# Design review of an antibody Fv against a Comamonas ArsR family regulator

The target was an ArsR family transcriptional regulator from Comamonas.

Target sequence: MAEQTIEAAAHKILYILVVEQSLRTQESMSAKALAADLQRHGLSDGDQRAGLDLAVRKGWLQMGADGAVQLTDAGFDLNFNQ

Starting Fv, numbered sequentially along each chain: VH: QVQLQESGPGLVKPSETLSLTCTVSGFSLSNSDVHWVRQAPGKGLEWLGVIESRGYTRYNTPFTSRLTISVDTSKNQFSLKLSSVTAADTAVYYCARQKDGHLDHWGQGTLVTVSS VL: EIVLTQSPDFQSVTPKEKVTITCRASQSVSDILHWYQQKPDQSPKLLIKHADELESGIPSRFSGSGSGTDFTLTINSLEAEDAATYYCQQTYSSPRTFGQGTKLEIK

Structure prediction before any mutation:
Amino acid sequence: MAEQTIEAAAHKILYILVVEQSLRTQESMSAKALAADLQRHGLSDGDQRAGLDLAVRKGWLQMGADGAVQLTDAGFDLNFNQ
Amino acid sequence: QVQLQESGPGLVKPSETLSLTCTVSGFSLSNSDVHWVRQAPGKGLEWLGVIESRGYTRYNTPFTSRLTISVDTSKNQFSLKLSSVTAADTAVYYCARQKDGHLDHWGQGTLVTVSS
Amino acid sequence: EIVLTQSPDFQSVTPKEKVTITCRASQSVSDILHWYQQKPDQSPKLLIKHADELESGIPSRFSGSGSGTDFTLTINSLEAEDAATYYCQQTYSSPRTFGQGTKLEIK
Repeated sequence: MAEQTIEAAAHKILYILVVEQSLRTQESMSAKALAADLQRHGLSDGDQRAGLDLAVRKGWLQMGADGAVQLTDAGFDLNFNQ
Repeated sequence: QVQLQESGPGLVKPSETLSLTCTVSGFSLSNSDVHWVRQAPGKGLEWLGVIESRGYTRYNTPFTSRLTISVDTSKNQFSLKLSSVTAADTAVYYCARQKDGHLDHWGQGTLVTVSS
Repeated sequence: EIVLTQSPDFQSVTPKEKVTITCRASQSVSDILHWYQQKPDQSPKLLIKHADELESGIPSRFSGSGSGTDFTLTINSLEAEDAATYYCQQTYSSPRTFGQGTKLEIK
């Protein structure tokens, strides 16, 4: 996958969490609900995994128990700095 | 130039609260996360928790009821409080800075002994 | 939580030898695994980030590899100053966890 495609997927994940789901830092979204939202936005399974991994690698998100996805301060601030 | 330095009392009595300070310099508190990690004598590293750049905290599960991490940006200081301590809390305590998910700078560590 | 199991726990090694330390995760952590070196009476020092990225200032005899569940730290030609305890850490999933450590001593 191209780096721009992966970065775009990571930013779309953050957009869904912050803007659509109104998550605040330290709040989480279930893996099931997130996958459904990403599918609705047309992200392939591969782009979802790559985007999520990049977001975790950057410290924008944190995986919790059972695969829930938690928003960090860095991830929340990334969206508002755009 | 990034520096972190732990300080606090070396001896704490059982059932009391362990209180430590991490004084930092060489990086922006608004752009960095600070972690606390401990190491019991002769044992491995144990992650305690993090305070993120906006002040939100996450704690390792065994410590959620006893641990408080905080920041005073005017003093460039992070604090750790661990309540109701026992001998099992005897350890060297480190503060460390996170950049990109990993801990790239660590303080020297401070030994805290819990003893009557 | 994700358990990291290192192998071996302890190894006595001869200078100039190639040394391999492994870290196995109980479930995938992608490449979001880091290696630290801790010399006696010192703080940990970051060696390798994100499985295979050498930290600035770390000698090139150190390298890392792996993804998913199986990771390796390699010291290609051991020097006496490399006697230390080595820890892997995953930061993929909360809580962040360390391996139990691998102690290297010089014969």

All structures and binding outcomes here were computed predictions, and none was measured in an experiment.

## Round 1: heavy-chain Arg54 to Leu and Tyr56 to Phe

The variant with heavy-chain Arg54 to Leu and Tyr56 to Phe was predicted to lose affinity relative to the starting design, the first incumbent. In CDR-H2, Arg54 had formed a salt bridge with target Asp77, and Tyr56 had rested against target Thr25 and Gln26. The variant could not be placed reliably. Phenylalanine keeps the ring while leucine gives up the charge, so the salt bridge seemed the likelier loss.

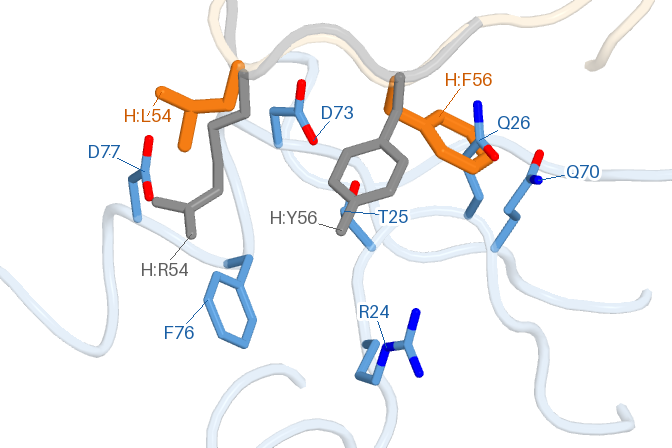
Heavy-chain Arg54 to Leu and Tyr56 to Phe on the incumbent's pose, with old side chains gray, new ones orange, and target residues including Gln26 and Asp77 blue. In every panel, a dashed line is a polar contact in that particular model; the text goes by what most predictions agree on, which may be fewer bonds.

## Round 2: heavy-chain Glu52 to Lys, light-chain Asp31 to Lys

Heavy-chain Glu52 to Lys with light-chain Asp31 to Lys yielded a binder predicted to grip less firmly than the incumbent. Glu52 had sat near target Asp73, and Asp31 in CDR-L1 had paired with target Arg57. No dependable pose emerged. Repulsion from Arg57 may have outweighed any attraction to Asp73, or lysine may have been too long for position 52.

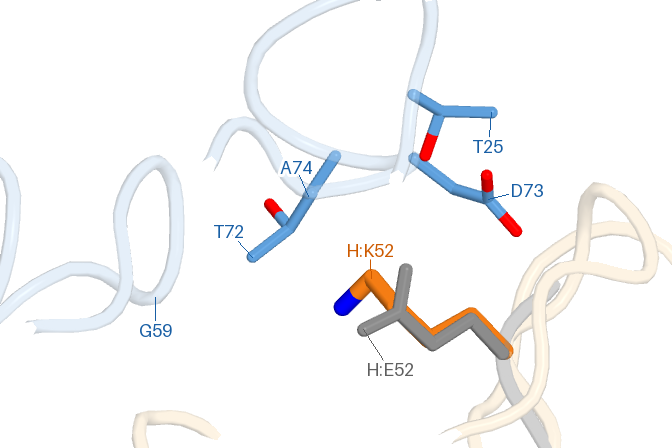
Heavy-chain Glu52 to Lys, overlaid on the incumbent near target Thr72 and Asp73.

## Round 3: heavy-chain Glu52 to Asn

With heavy-chain Glu52 to Asn alone, predicted binding went down. Despite sharing the charge of target Asp73, the glutamate had hydrogen-bonded to its backbone and packed against both it and target Thr72. Asparagine's contacts remained uncertain, but neutralizing the position was evidently not enough, perhaps because those useful contacts went too.

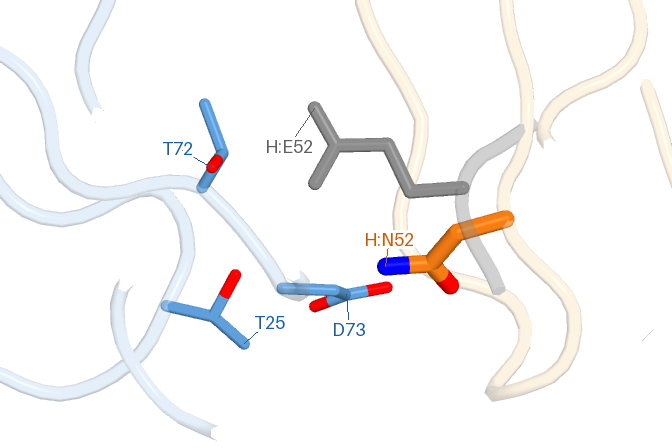
Heavy-chain Glu52 to Asn, superimposed beside target Thr25, Thr72 and Asp73.

## Round 4: heavy-chain Glu52 to Lys, light-chain Tyr92 to Leu

Introducing heavy-chain Glu52 to Lys and light-chain Tyr92 to Leu brought a decline in predicted binding. Tyr92 in CDR-L3 had lain against target Val56 and Met63, while its backbone bonded to target Gln62 and Met63. Leucine might cover that nonpolar patch less well than a flat ring, but no clear pose emerged and the lysine was equally suspect.

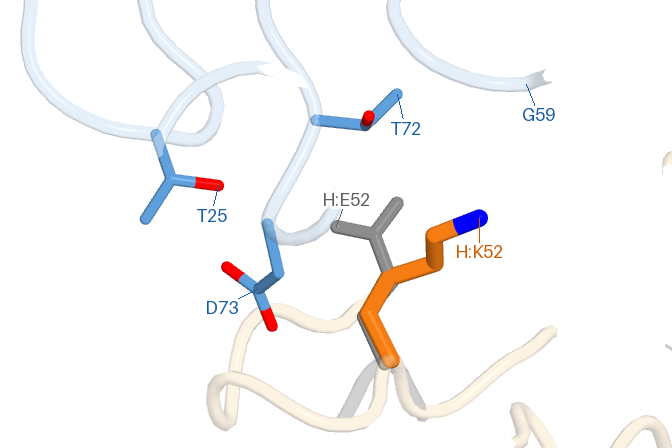
Heavy-chain Glu52 to Lys on the incumbent's pose, with target Thr25, Gly59, Thr72 and Asp73.

## Round 5: light-chain Ile32 to Gly and Thr91 to Val

Under light-chain Ile32 to Gly and Thr91 to Val, the modelled interface became weaker. Ile32 had packed against target Val56 and Arg57, whereas Thr91 had bonded to target Gln62 through its backbone. Valine could in principle keep that bond, so removing the isoleucine side chain seemed the greater cost, though no reliable structure confirmed it.

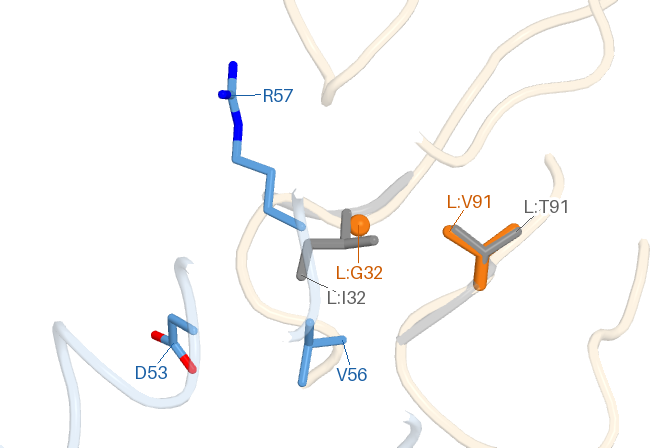
Light-chain Ile32 to Gly and Thr91 to Val, overlaid near target Asp53, Val56 and Arg57.

## Round 6: heavy-chain Arg54 to Leu, light-chain Tyr92 to Thr

The variant with heavy-chain Arg54 to Leu and light-chain Tyr92 to Thr was predicted to be a worse binder than the incumbent. Its placement was uncertain. It lacked both the positive charge facing target Asp77 and the ring over target Val56 and Met63, and either loss could have been responsible.

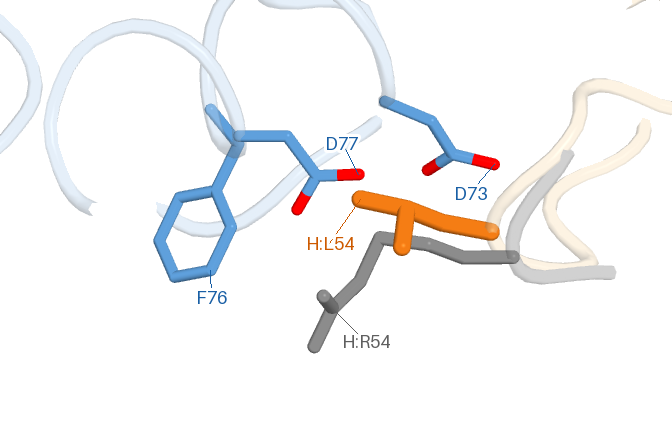
Heavy-chain Arg54 to Leu, superimposed beside target Asp73, Phe76 and Asp77.

## Round 7: heavy-chain Arg58 to His, light-chain Tyr92 to Ile

The variant with heavy-chain Arg58 to His and light-chain Tyr92 to Ile lost predicted affinity, leaving the starting design as incumbent. Arg58 had only grazed target Gln26, Gln62, Gln70 and Thr72, while Tyr92 had been closely engaged. That pointed tentatively to exchanging the ring for a branched side chain, although the new contacts were unresolved.

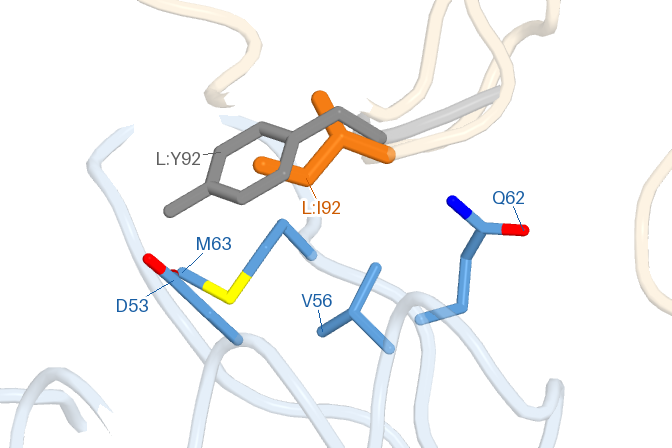
Light-chain Tyr92 to Ile on the incumbent's pose, near target Val56, Gln62 and Met63.

## Round 8: heavy-chain Gly101 to Ala, light-chain Arg96 to Trp

Heavy-chain Gly101 to Ala with light-chain Arg96 to Trp yielded a binder predicted to grip far more firmly, and both replacements were carried forward. Gly101 in CDR-H3 had scarcely reached target Arg57, but alanine packed against it and made a backbone-to-backbone hydrogen bond. Its methyl group may have both added contact and steadied the loop. Trp96 only brushed target Gln62, to which the arginine had hydrogen-bonded.

Elsewhere, heavy-chain Asp100 met target Lys58, and light-chain Ser93 bonded to the target Met63 backbone. Light-chain Glu53 lost its salt bridge to Arg57, and light-chain Thr91 and Tyr92 their backbone bonds to Gln62. With so much rearranged, neither replacement could be credited alone.

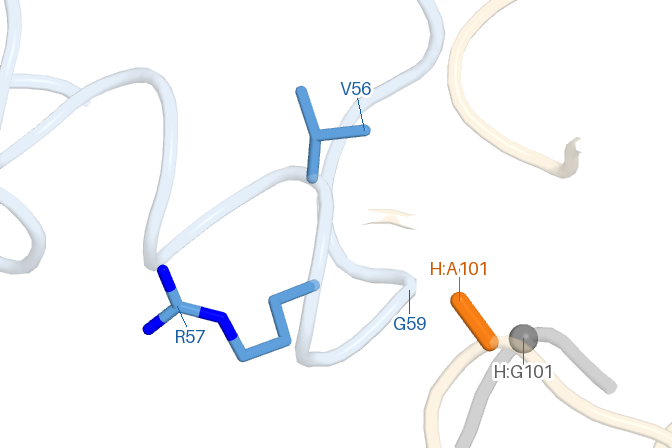
Heavy-chain Gly101 to Ala beside target Val56, Arg57 and Gly59.

## Round 9: light-chain His50 to Asp and Tyr92 to Phe

With light-chain His50 to Asp and Tyr92 to Phe, predicted binding fell far below the new incumbent's. His50 in CDR-L2 had leaned on target Arg57, and Tyr92 on target Met63. An acid near arginine and a preserved aromatic ring both looked chemically reasonable, and without a trustworthy pose the contacts did not explain so large a fall.

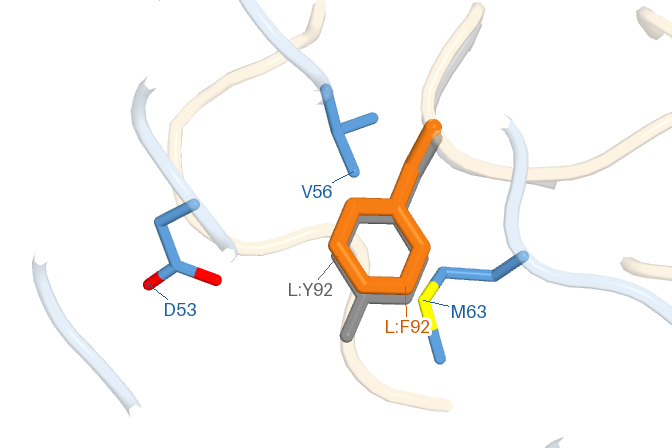
Light-chain Tyr92 to Phe, overlaid near target Asp53, Val56 and Met63.

## Round 10: heavy-chain Asp100 to Trp, light-chain Trp96 to Gln

Introducing heavy-chain Asp100 to Trp and light-chain Trp96 to Gln gave a steep decline in computed binding. Asp100 had rested against target Lys58, where a small acid plausibly suited better than a bulky indole. Trp96, despite its light contact, might have supported the neighbouring loops. No settled pose distinguished these possibilities.

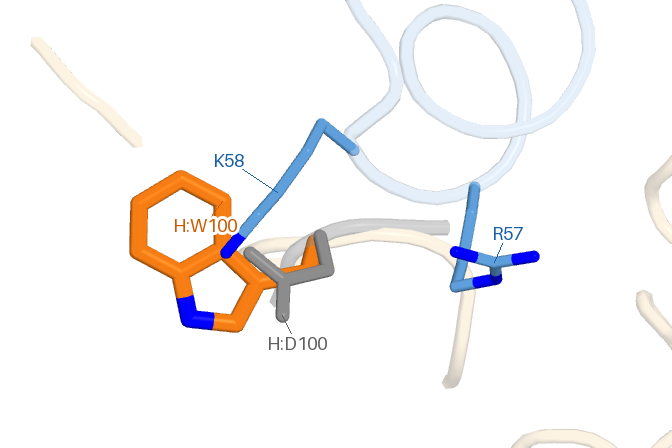
Heavy-chain Asp100 to Trp, superimposed beside target Arg57 and Lys58.

## Round 11: heavy-chain Ser53 to Gly, light-chain Asp31 to Ser

Under heavy-chain Ser53 to Gly and light-chain Asp31 to Ser, the predicted interface stayed about as strong, and the incumbent was retained. Gly53 made a backbone hydrogen bond to target Asp73, which the serine had only skimmed. Position 31 lost its salt bridge with target Arg57, but light-chain Glu53 formed one, possibly compensating. Light-chain Ser94 gained packing against target Gln62, while heavy-chain Arg58 lost bonds to target Gln70 and Leu71.

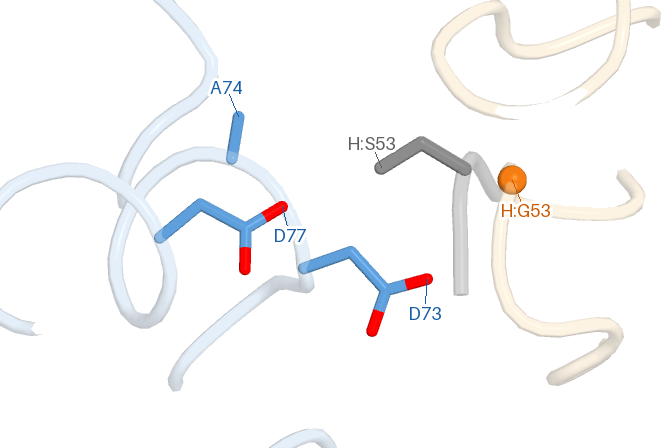
Heavy-chain Ser53 to Gly beside target Asp73, Ala74 and Asp77.

## Round 12: heavy-chain Arg54 to Pro

The heavy-chain Arg54 to Pro variant was predicted to be a far worse binder than the incumbent. Arginine had stretched along target Asp73, Phe76 and Asp77, with a backbone hydrogen bond to Asp73 and a salt bridge to Asp77. Proline lacks both the charge and a backbone NH, and restricts loop shape. Any of these could have contributed, and no convincing pose was found.

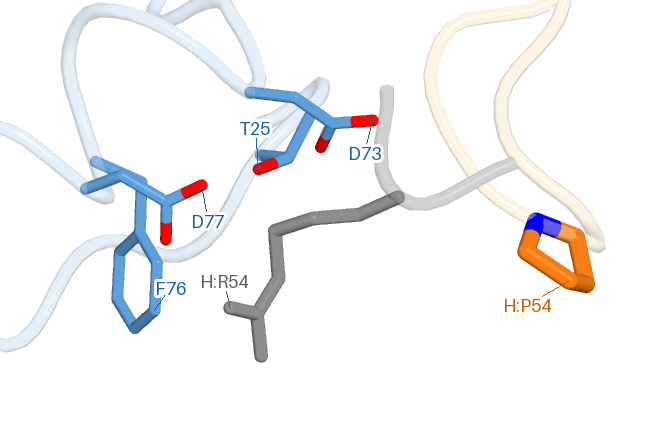
Heavy-chain Arg54 to Pro on the incumbent's pose, near target Asp73, Phe76 and Asp77.

## Round 13: light-chain His50 to Trp and Ser94 to Thr

The variant with light-chain His50 to Trp and Ser94 to Thr gained predicted affinity and became the incumbent. Position 50 still packed against target Arg57, and position 94 still paired backbones with target Met63, so no new contact explained the gain. A larger aromatic face may have suited the arginine's flat, charged group, or threonine may have favored an extended backbone beside the target strand.

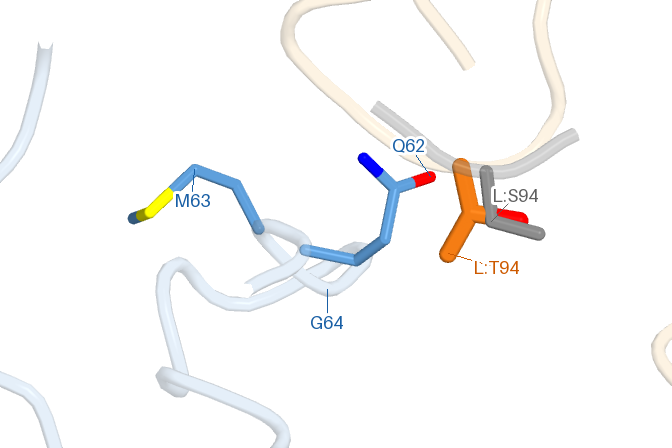
Light-chain Ser94 to Thr beside target Gln62, Met63 and Gly64.

## Round 14: heavy-chain Thr57 to His, light-chain Ile32 to Arg

Heavy-chain Thr57 to His with light-chain Ile32 to Arg yielded a binder expected to grip far less firmly than the incumbent. Thr57 had bonded to target Gln26 through its backbone, while Ile32 had packed against target Val56 and Arg57. The new arrangement was uncertain, but a long positive side chain at position 32 could have crowded the target helix and repelled Arg57.

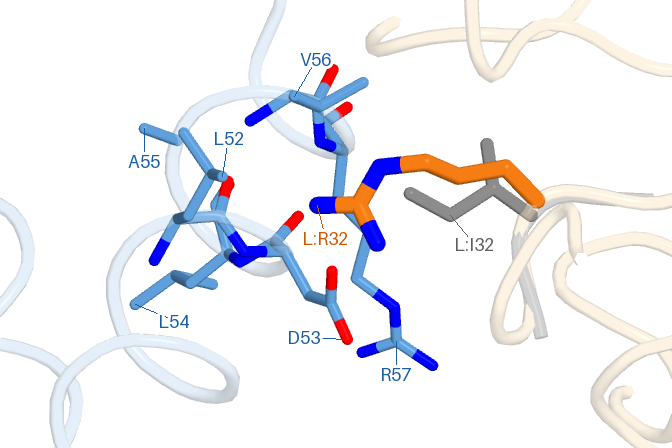
Light-chain Ile32 to Arg, overlaid near target Asp53, Val56 and Arg57.

## Round 15: heavy-chain Arg54 to Gly and Thr57 to Tyr

With heavy-chain Arg54 to Gly and Thr57 to Tyr, predicted binding dropped sharply. Glycine left no side chain to reach target Phe76 or Asp77, consistent with the other losses on replacing Arg54. Tyrosine might also have disturbed the backbone bond to target Gln26, though the complex could not be modelled with confidence.

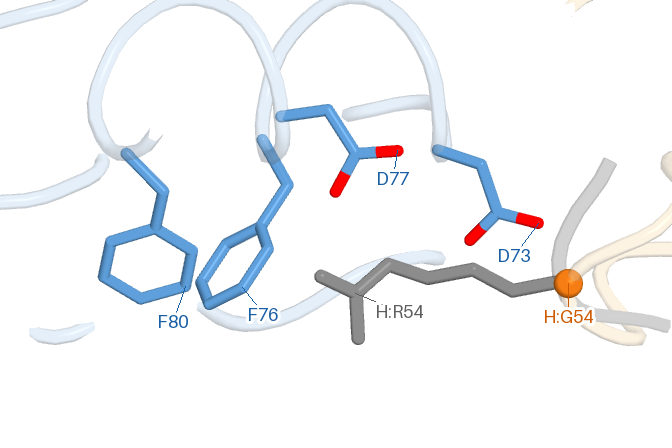
Heavy-chain Arg54 to Gly, superimposed beside target Asp73, Phe76, Asp77 and Phe80.

## Round 16: heavy-chain Ala101 to Asp, light-chain Tyr92 to Arg

Introducing heavy-chain Ala101 to Asp and light-chain Tyr92 to Arg produced a large decline in predicted binding. Ala101 had fitted against target Arg57, and Tyr92 against target Met63. No reliable pose resulted. Both replacements put charge at packing sites, where shedding water may have cost more than any new pairing returned.

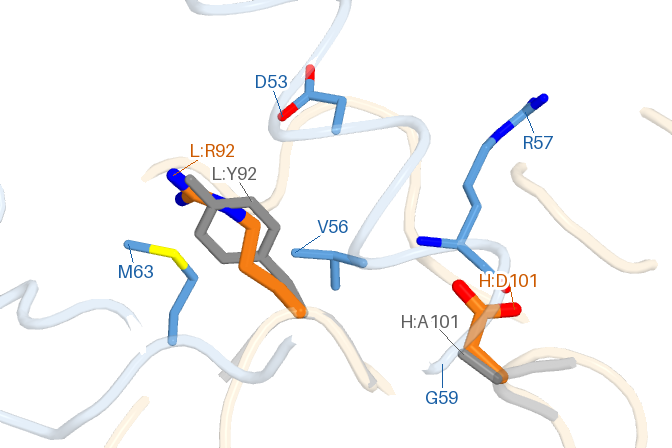
Heavy-chain Ala101 to Asp and light-chain Tyr92 to Arg, overlaid near target Val56, Arg57 and Met63.

## Round 17: heavy-chain Glu52 to Ser

Under heavy-chain Glu52 to Ser, the predicted interface became stronger, and the replacement was kept. Serine hydrogen-bonded to target Asp73 without the glutamate's like charge. Since neutral asparagine had fared poorly, albeit in the starting design, serine's small size or hydroxyl geometry probably mattered too. Light-chain Tyr92 and Thr94 gained contacts with target Gln62, while heavy-chain Arg54 lost its packing against target Phe76 and heavy-chain Thr57 its bond to target Gln26.

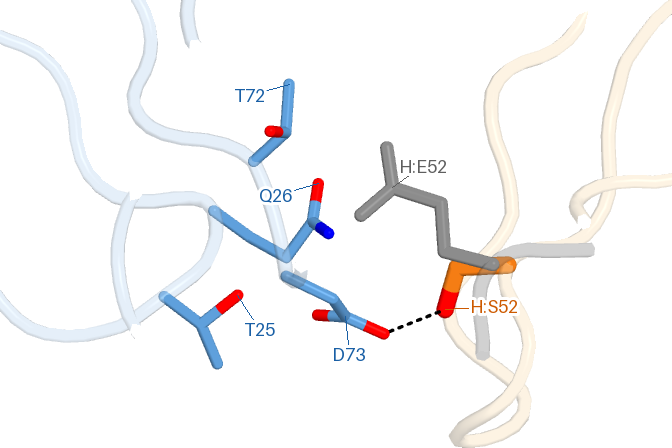
Heavy-chain Glu52 to Ser beside target Thr25, Gln26, Thr72 and Asp73.

## Round 18: heavy-chain Ser52 to Thr, light-chain Tyr92 to Asn

The variant with heavy-chain Ser52 to Thr and light-chain Tyr92 to Asn was computed to be a far worse binder than the incumbent. Threonine kept a hydroxyl for target Asp73 but added a methyl group, and asparagine removed the ring from target Met63. With the pose unresolved, crowding and lost packing both remained plausible.

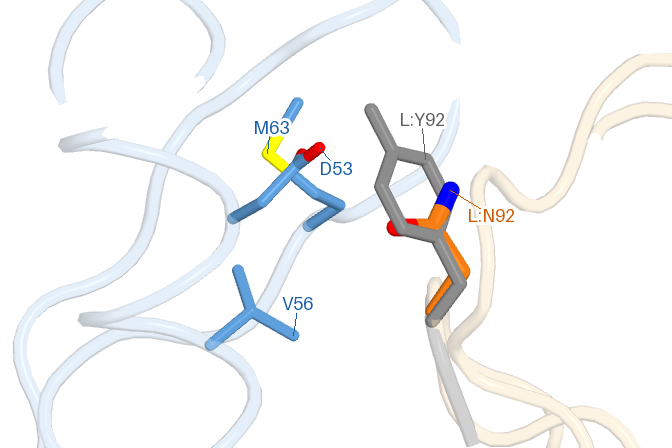
Light-chain Tyr92 to Asn on the incumbent's pose, near target Asp53, Val56 and Met63.

## The final design and what the predictions favored

The round 17 design ranked highest, with predicted binding far better than the start's. It carried heavy-chain Glu52 to Ser and Gly101 to Ala, and light-chain His50 to Trp, Ser94 to Thr and Arg96 to Trp.

Final Fv: VH: QVQLQESGPGLVKPSETLSLTCTVSGFSLSNSDVHWVRQAPGKGLEWLGVISSRGYTRYNTPFTSRLTISVDTSKNQFSLKLSSVTAADTAVYYCARQKDAHLDHWGQGTLVTVSS VL: EIVLTQSPDFQSVTPKEKVTITCRASQSVSDILHWYQQKPDQSPKLLIKWADELESGIPSRFSGSGSGTDFTLTINSLEAEDAATYYCQQTYSTPWTFGQGTKLEIK

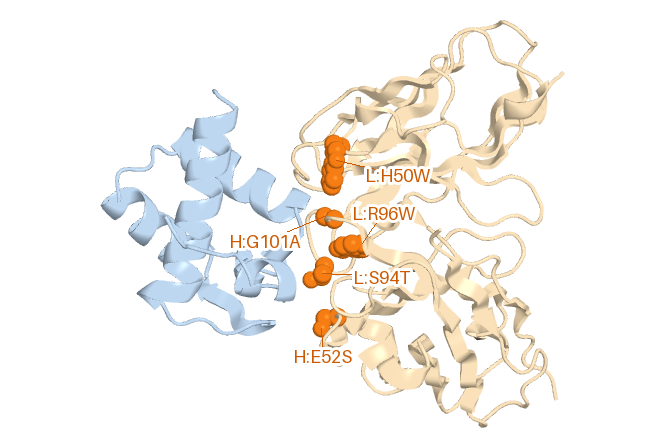
The final complex, with the target pale blue, the binder pale orange, and side chains that differ from the start as orange spheres.

Around target Val56, Arg57 and Lys58, the predictions favored close packing from nonpolar light-chain Ile32, aromatic light-chain Trp50 and small heavy-chain Ala101, with acidic heavy-chain Asp100 beside the lysine. Light-chain Asp31 supplied a salt bridge to Arg57 that appeared replaceable.

Along target Gln62 and Met63, they favored light-chain Tyr92 for packing, Thr94 for backbone pairing and Trp96, which hydrogen-bonded to Gln62 in the final model. Every variant lacking Tyr92 ranked lower, though each carried a second replacement.

At target Asp73 and Asp77, they favored a small hydroxyl side chain at heavy-chain position 52 and arginine at 54, the only positions tested singly. Nearby, heavy-chain Tyr56 covered target Thr25 and Gln26, and heavy-chain Arg58 bonded to target Gln70.

The predictions argued against removing heavy-chain Arg54 and, on the weaker evidence of paired replacements, against losing light-chain Tyr92, placing positive charge near target Arg57, or trading the packing around it for acids.